# Mutating an antibody Fv against an Actinoplanes anti-sigma factor antagonist

The starting design is an antibody Fv whose three heavy-chain CDRs and light-chain CDR3 sit against an Actinoplanes anti-sigma factor antagonist, or possibly one domain of it. All structures and binding effects here are computed predictions, with no experimental measurements behind them.

Target: MDQTALIDVELDRGHLPAALVVRISGELDFGTTPKVLSVIEGEPPAGSSMIVDLSEVGFCDSSALGVLILVQQATETVGGRTFLAGAQRQVSSALRVTSLDQLFVMCADVDAALHEIRTA

Starting Fv: VH: QVHLVQSGSELKKPGASVKVSCKASGYTSTIYSMKWVRQAPGQGLEWMGWINIEFGVPAYAQGFTGRFVFSLDTSVDTAFLEISSLKTEDTGIYYCATNVYEEGGSLEDEDDYLEVWGRGTLVTVSS VL: QSVLTQPPSASGTPGQSVNISCSGSSSNIGDNYVYWYQQLPGTAPKLLIYRDDERPSGVPDRFSGSKSDTSASLAISGLRSEDEADYYCATYGSGVEGWLFGGGTKLTVL

The predicted pose of the binder on its target:
Amino acid sequence: MDQTALIDVELDRGHLPAALVVRISGELDFGTTPKVLSVIEGEPPAGSSMIVDLSEVGFCDSSALGVLILVQQATETVGGRTFLAGAQRQVSSALRVTSLDQLFVMCADVDAALHEIRTA
Amino acid sequence: QVHLVQSGSELKKPGASVKVSCKASGYTSTIYSMKWVRQAPGQGLEWMGWINIEFGVPAYAQGFTGRFVFSLDTSVDTAFLEISSLKTEDTGIYYCATNVYEEGGSLEDEDDYLEVWGRGTLVTVSS
Amino acid sequence: QSVLTQPPSASGTPGQSVNISCSGSSSNIGDNYVYWYQQLPGTAPKLLIYRDDERPSGVPDRFSGSKSDTSASLAISGLRSEDEADYYCATYGSGVEGWLFGGGTKLTVL
């Protein structure tokens, strides 16, 4: 039995007007990516950047990479940038090997991403 | 092993278009992206960008975000570079390159580099 | 973007050794692996050194790489006439956008 409750997705709008933080915890894979897509539907608002907090994501497969690409495309459409914060070794290597890392701003944590947005 | 076979040289006039192909052969399940590098006559290597093979998503270096398009035809393991509205400064050799990974191995802690290169396609743009 | 600086030329005689330098910064060479490419006249570049100092299969051990802080060096011992080529350092990773190439060094073997 597969349960989407194995992943938690939270939106946080309270940091900067032009930044939306998406916090993900658990495994991000084929069975759990639909929850992420549901939560972020219609996001981000015009002119906003996205910060995807991956610090609590222990596993990421091809479906997960697909979702991150969709987030980047939506964000670019509204004039923002997509930051990946706290990506662990497996996720970082997958992005680099597939050359998808250039689509994102890789940051150590959410605070680093917020700093980058403030000083841009 | 993986081999990259590029299309033959092209002679074009300004304003025309060109489409360069890069066909991968061998163990193509071991490559995940195609990289493109330009070399103008007598000059060094210039990074153009890359395209992810699984998702078909390109990324372009600064200066290559307009008239340059990377694409794929995965049915024949071929990557393409199309240049529209050709200018004389587009004259040069265009290389495709990729990195080859161990089949069935873990990709953790792997780095990406330009291991296998095509022989290059000379594009000459003159009036 | 950051610039990797190489001497535009280098020379040596058969049997001698030569070093080709590559100077960068903490944000490019300091944080990332350095790669070296050899380009023989009229041919595509070929990977010569990866991960600072490792040789791919088929590259003779008279080619060696090293890195110190924000600089890298390619050493070629026992020079041969077939080593006459252009040599490029390159890096990719944290702090750089895309691949960053040095300007290249033309090696002449006299």

Numbering is sequential along each chain. Antibody residues are labelled heavy or light, and unlabelled ones belong to the target.

Heavy F55 covers L65, G66, I69 and L100, while heavy S33, W50 and N52 hydrogen-bond to S99, Q102 and the T98 backbone, respectively. CDR-H3 lies along Q90, R96 and V97, and CDR-L3 reaches R96 and D101. Each design is built on and compared with the reference, the best design so far.

## 1. Heavy E110→I

Heavy E110, in CDR-H3, only grazes S93 and V97. With isoleucine, the design ranks far lower. No reliable pose emerges, so contacts cannot explain the drop.

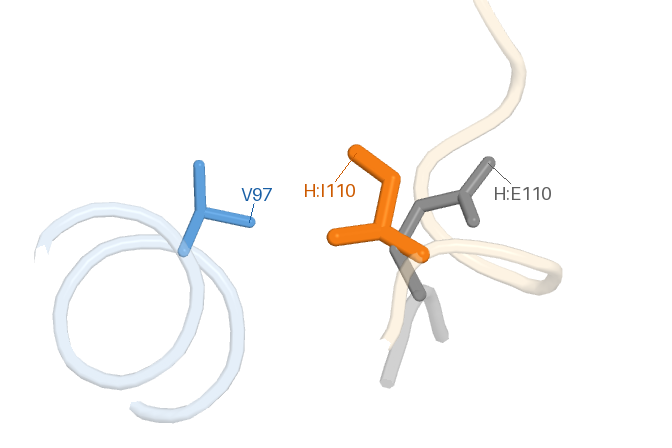
Heavy E110→I near V97, with the old side chain gray, the new one orange and the target blue. Only one of the repeated predictions is pictured each time, with dashes for its possible hydrogen bonds; the text counts only contacts that most of the models share.

## 2. Heavy L107→Y

Heavy L107, also in CDR-H3, rests against V97. Tyrosine comes out ahead in the prediction and joins the reference. It touches S93, A94, V97 and T98, and a flat ring may suit this helix surface better than a branched chain.

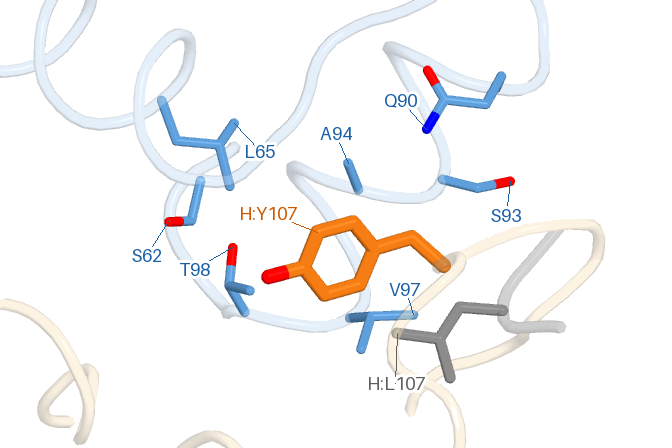
Heavy L107→Y with S93, A94, V97 and T98.

## 3. Light Y92→R

Light Y92, in CDR-L3, contacts R96 and Q102 and hydrogen-bonds to D101. Arginine is predicted to boost binding and is carried forward. It keeps the Q102 contact and forms a salt bridge with D101, plausibly a better match for that acid. Salt bridges also appear from heavy E108 to R89 and heavy D111 to R96.

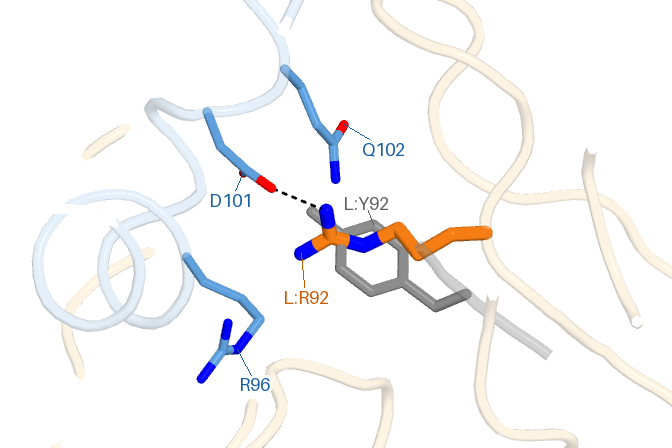
Light Y92→R with R96, D101 and Q102.

## 4. Light V34→L

Light V34, in CDR-L1, has no lasting contact with the target. The leucine design ranks higher and becomes the reference. Leucine makes no steady contact either, but light R92 now meets R96, and the backbones of light G93 and V96 hydrogen-bond to Q102. The larger side chain may help position CDR-L3 from behind.

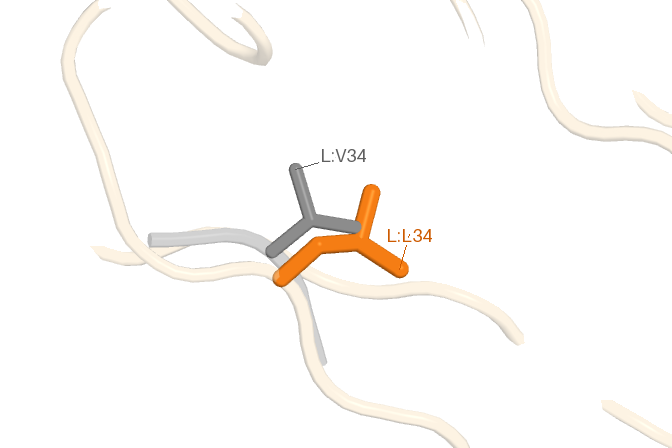
Light V34→L, with no target residue close enough to draw.

## 5. Heavy E108→D

Heavy E108 lies against R89 and Q90. Shortening it by one carbon is predicted to diminish binding sharply. Aspartate only skims R89 and S93, and light G93 and V96 lose their bonds to Q102. Keeping the charge is not enough, perhaps because a carboxylate closer to the backbone disturbs the loop.

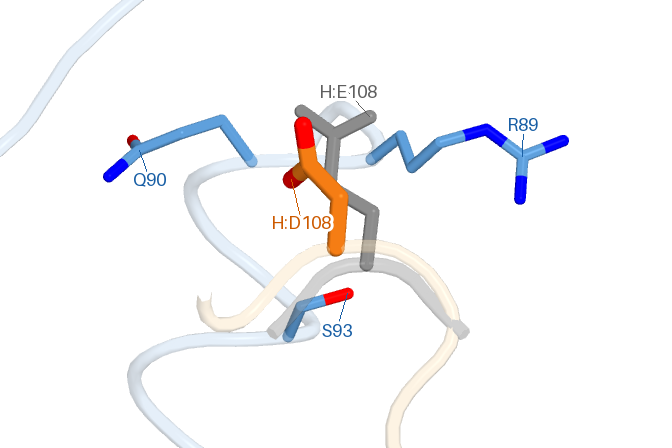
Heavy E108→D with R89, Q90 and S93.

## 6. Heavy D112→V

Heavy D112, in CDR-H3, touches R96 and hydrogen-bonds to S99. Valine ranks much worse. It still meets R96, but the S99 bond and the neighbouring heavy D111 salt bridge to R96 disappear. A nonpolar group probably fits poorly in this charged cluster.

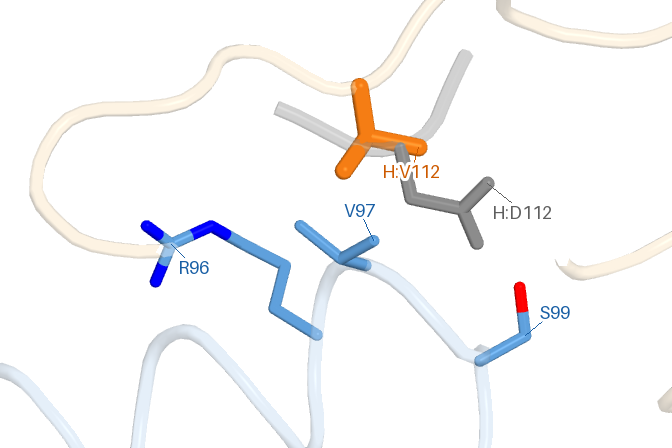
Heavy D112→V with R96, V97 and S99.

## 7. Light R92→Y

In the reference, light R92 pairs with D101, touches Q102 and hydrogen-bonds to the R96 backbone, despite lying near that residue's positive charge. Restoring tyrosine, now alongside light L34, comes out far behind in the prediction. It touches R96 and hydrogen-bonds to D101, but the salt bridge goes, as do the light G93 and V96 bonds to Q102. Arginine seems to support the wider CDR-L3 network.

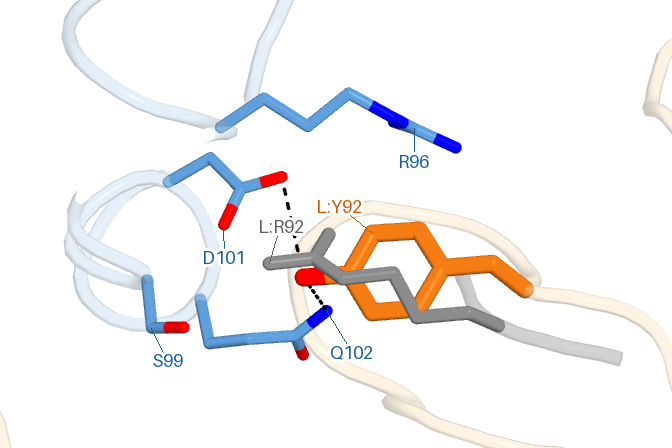
Light R92→Y with R96, S99, D101 and Q102.

## 8. Heavy E108→W

Tryptophan replaces the glutamate that rests on R89 and Q90. The ranking stays about level, and the reference is unchanged. The ring only brushes R89, Q90 and S93, so neither negative charge nor close packing seems essential here. The contacts do not explain why aspartate fares so much worse.

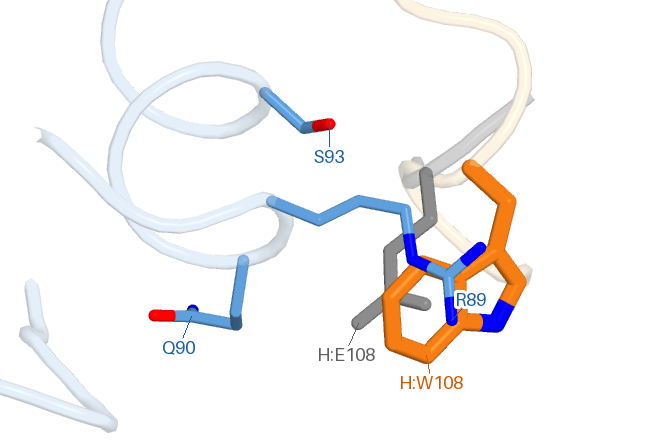
Heavy E108→W with R89, Q90 and S93.

## 9. Light R92→E

This mutation reverses the charge of the residue paired with D101. It ranks far lower. Glutamate puts a negative charge beside D101, where repulsion is likely, and light G93 and V96 again lose their bonds to Q102.

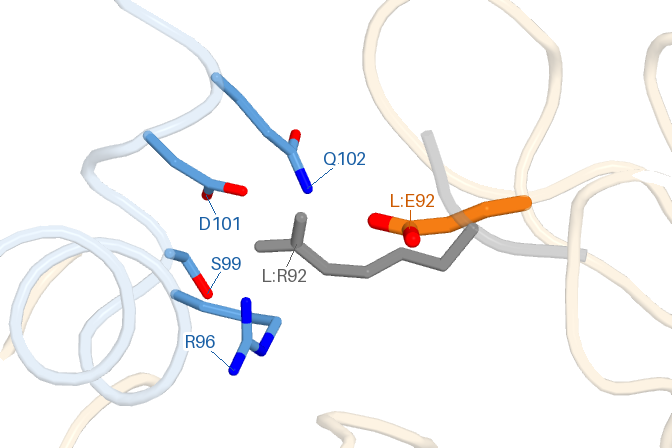
Light R92→E with R96, S99, D101 and Q102.

## 10. Heavy Y107→H

Heavy Y107 contacts S93 and V97 in the reference. Histidine makes little difference to the prediction, so tyrosine stays. The smaller ring only grazes those residues, suggesting that aromatic shape may matter more than the extent of contact.

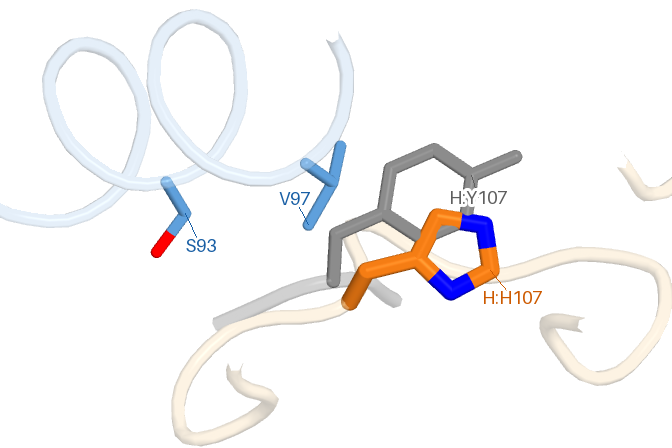
Heavy Y107→H with S93 and V97.

## 11. Light R92→L

Leucine takes the place of the arginine that spans R96, D101 and Q102. Predicted binding falls steeply. Only a faint touch on Q102 remains, as expected of a shorter side chain that can neither hydrogen-bond nor pair with an acid.

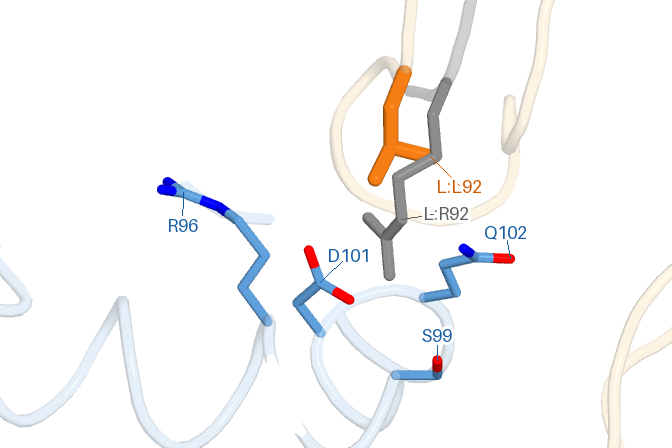
Light R92→L with R96, S99, D101 and Q102.

## 12. Heavy Y32→W

Heavy Y32, in CDR-H1, leans on T98. Tryptophan ranks about the same and is not kept. It covers both V97 and T98, so there appears to be room for a larger ring but little reward for it.

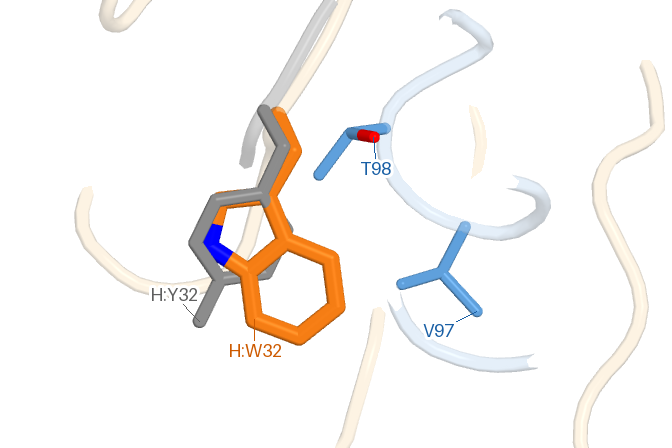
Heavy Y32→W with V97 and T98.

## 13. Light R92→K

Lysine retains the positive charge of the arginine that contacts R96, D101 and Q102. The design ranks much worse. The D101 salt bridge survives, but the residue's other contacts vanish, along with the light G93 and V96 bonds to Q102. Arginine's broad guanidinium group can engage several partners at once, which lysine's single amine apparently cannot match.

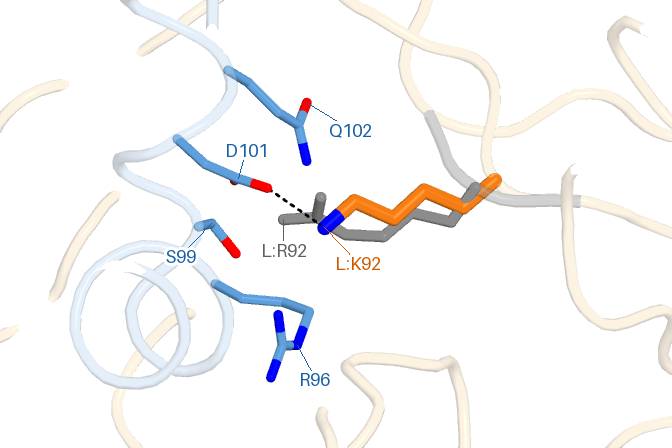
Light R92→K with R96, S99, D101 and Q102.

## 14. Heavy K35→G

Heavy K35, in CDR-H1, makes only marginal contact with S99. Glycine comes out behind in the prediction. It has no steady target contact, and heavy W50 loses L100 and L103, so the lysine may act by bracing that tryptophan.

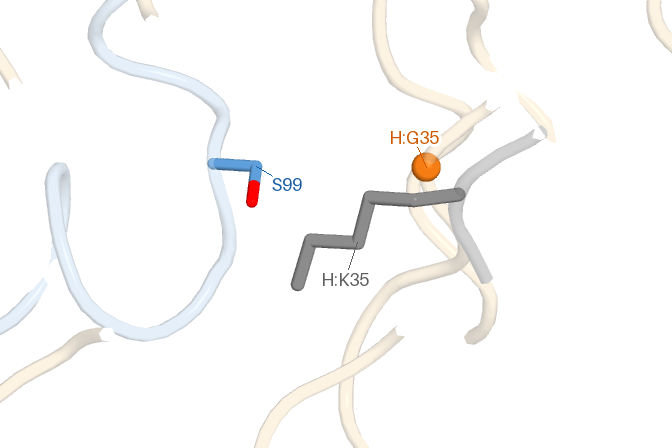
Heavy K35→G with S99.

## 15. Heavy Y32→D

Aspartate replaces the ring that sits against T98. This is predicted to diminish binding greatly. The new side chain hardly reaches V97 or T98, and light G93 and V96 lose their Q102 bonds. A small charged group is probably a poor cover for this uncharged patch, which accepts either ring tested.

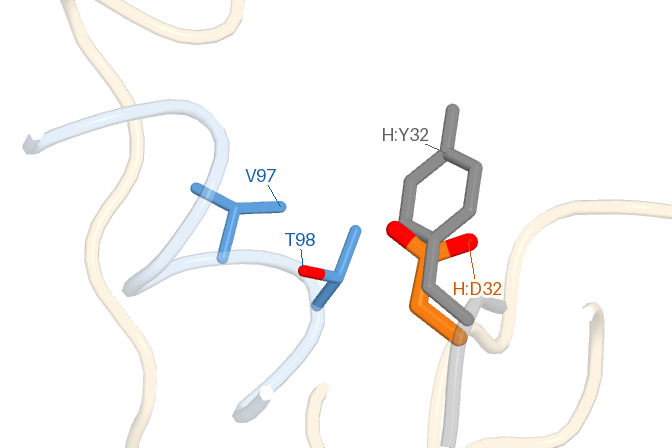
Heavy Y32→D with V97 and T98.

## 16. Heavy D112→N

Asparagine keeps the shape, but not the charge, of the aspartate contacting R96 and S99. It ranks far lower. Both contacts persist and a hydrogen bond to the R96 backbone is added, yet heavy D111 and light R92 lose their salt bridge and packing with R96, respectively. This points to negative charge as the key property, perhaps for holding R96 in place.

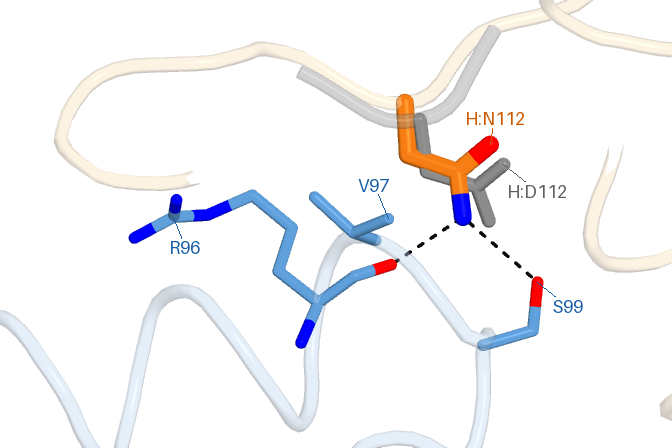
Heavy D112→N with R96, V97 and S99.

## 17. Heavy D112→F

A bulky ring replaces the same aspartate beside R96 and S99. The design comes out far behind in the prediction. Phenylalanine finds no stable target contact, and heavy W50 loses its Q102 hydrogen bond. As with valine and asparagine, the heavy D111 salt bridge to R96 disappears, again suggesting a need for the charge.

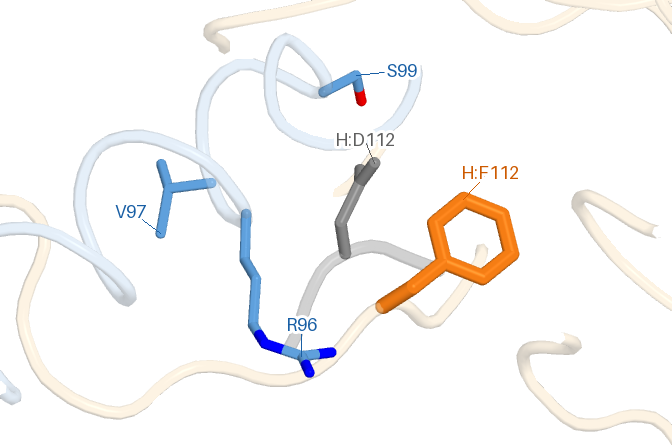
Heavy D112→F with R96, V97 and S99.

## The overall best

Design 4, carrying heavy L107→Y + light Y92→R + light V34→L, is the best. It ranks far higher than the start, and its interface is predicted with confidence.

Final Fv: VH: QVHLVQSGSELKKPGASVKVSCKASGYTSTIYSMKWVRQAPGQGLEWMGWINIEFGVPAYAQGFTGRFVFSLDTSVDTAFLEISSLKTEDTGIYYCATNVYEEGGSYEDEDDYLEVWGRGTLVTVSS VL: QSVLTQPPSASGTPGQSVNISCSGSSSNIGDNYLYWYQQLPGTAPKLLIYRDDERPSGVPDRFSGSKSDTSASLAISGLRSEDEADYYCATRGSGVEGWLFGGGTKLTVL

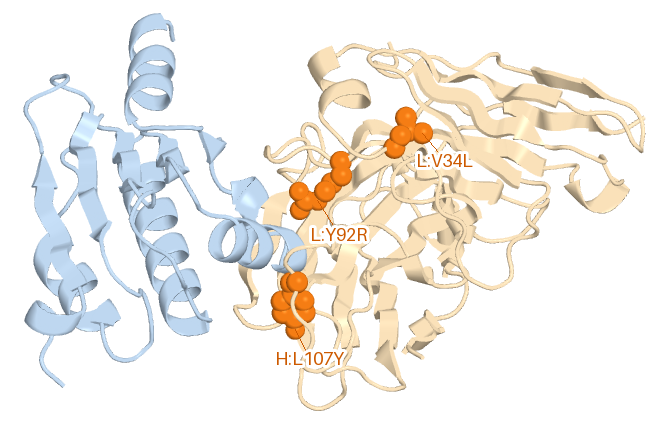
The final complex, with the target pale blue, the Fv pale orange and the mutated side chains as orange spheres.

## What this target wants

The predictions favor a precise polar network around R96, S99, D101 and Q102. Light position 92 needs arginine, since tyrosine, glutamate, leucine and even lysine rank far worse. Heavy position 112 needs aspartate among the residues tested, with heavy D111 beside it pairing with R96. Leucine at light position 34 is preferred to valine, apparently through indirect support of CDR-L3.

Along S93, V97 and T98, the predictions favor rings: tyrosine or histidine at heavy 107, and tyrosine or tryptophan at heavy 32. Heavy W50 and F55 cover the hydrophobic surface of L65, I69, L100 and L103, although neither is tested by mutation. Heavy position 108 accepts glutamate or tryptophan.

The predictions argue against aspartate at heavy 32 or 108, isoleucine at heavy 110 and glycine at heavy 35. The last two show that a residue with little target contact is not necessarily free to change.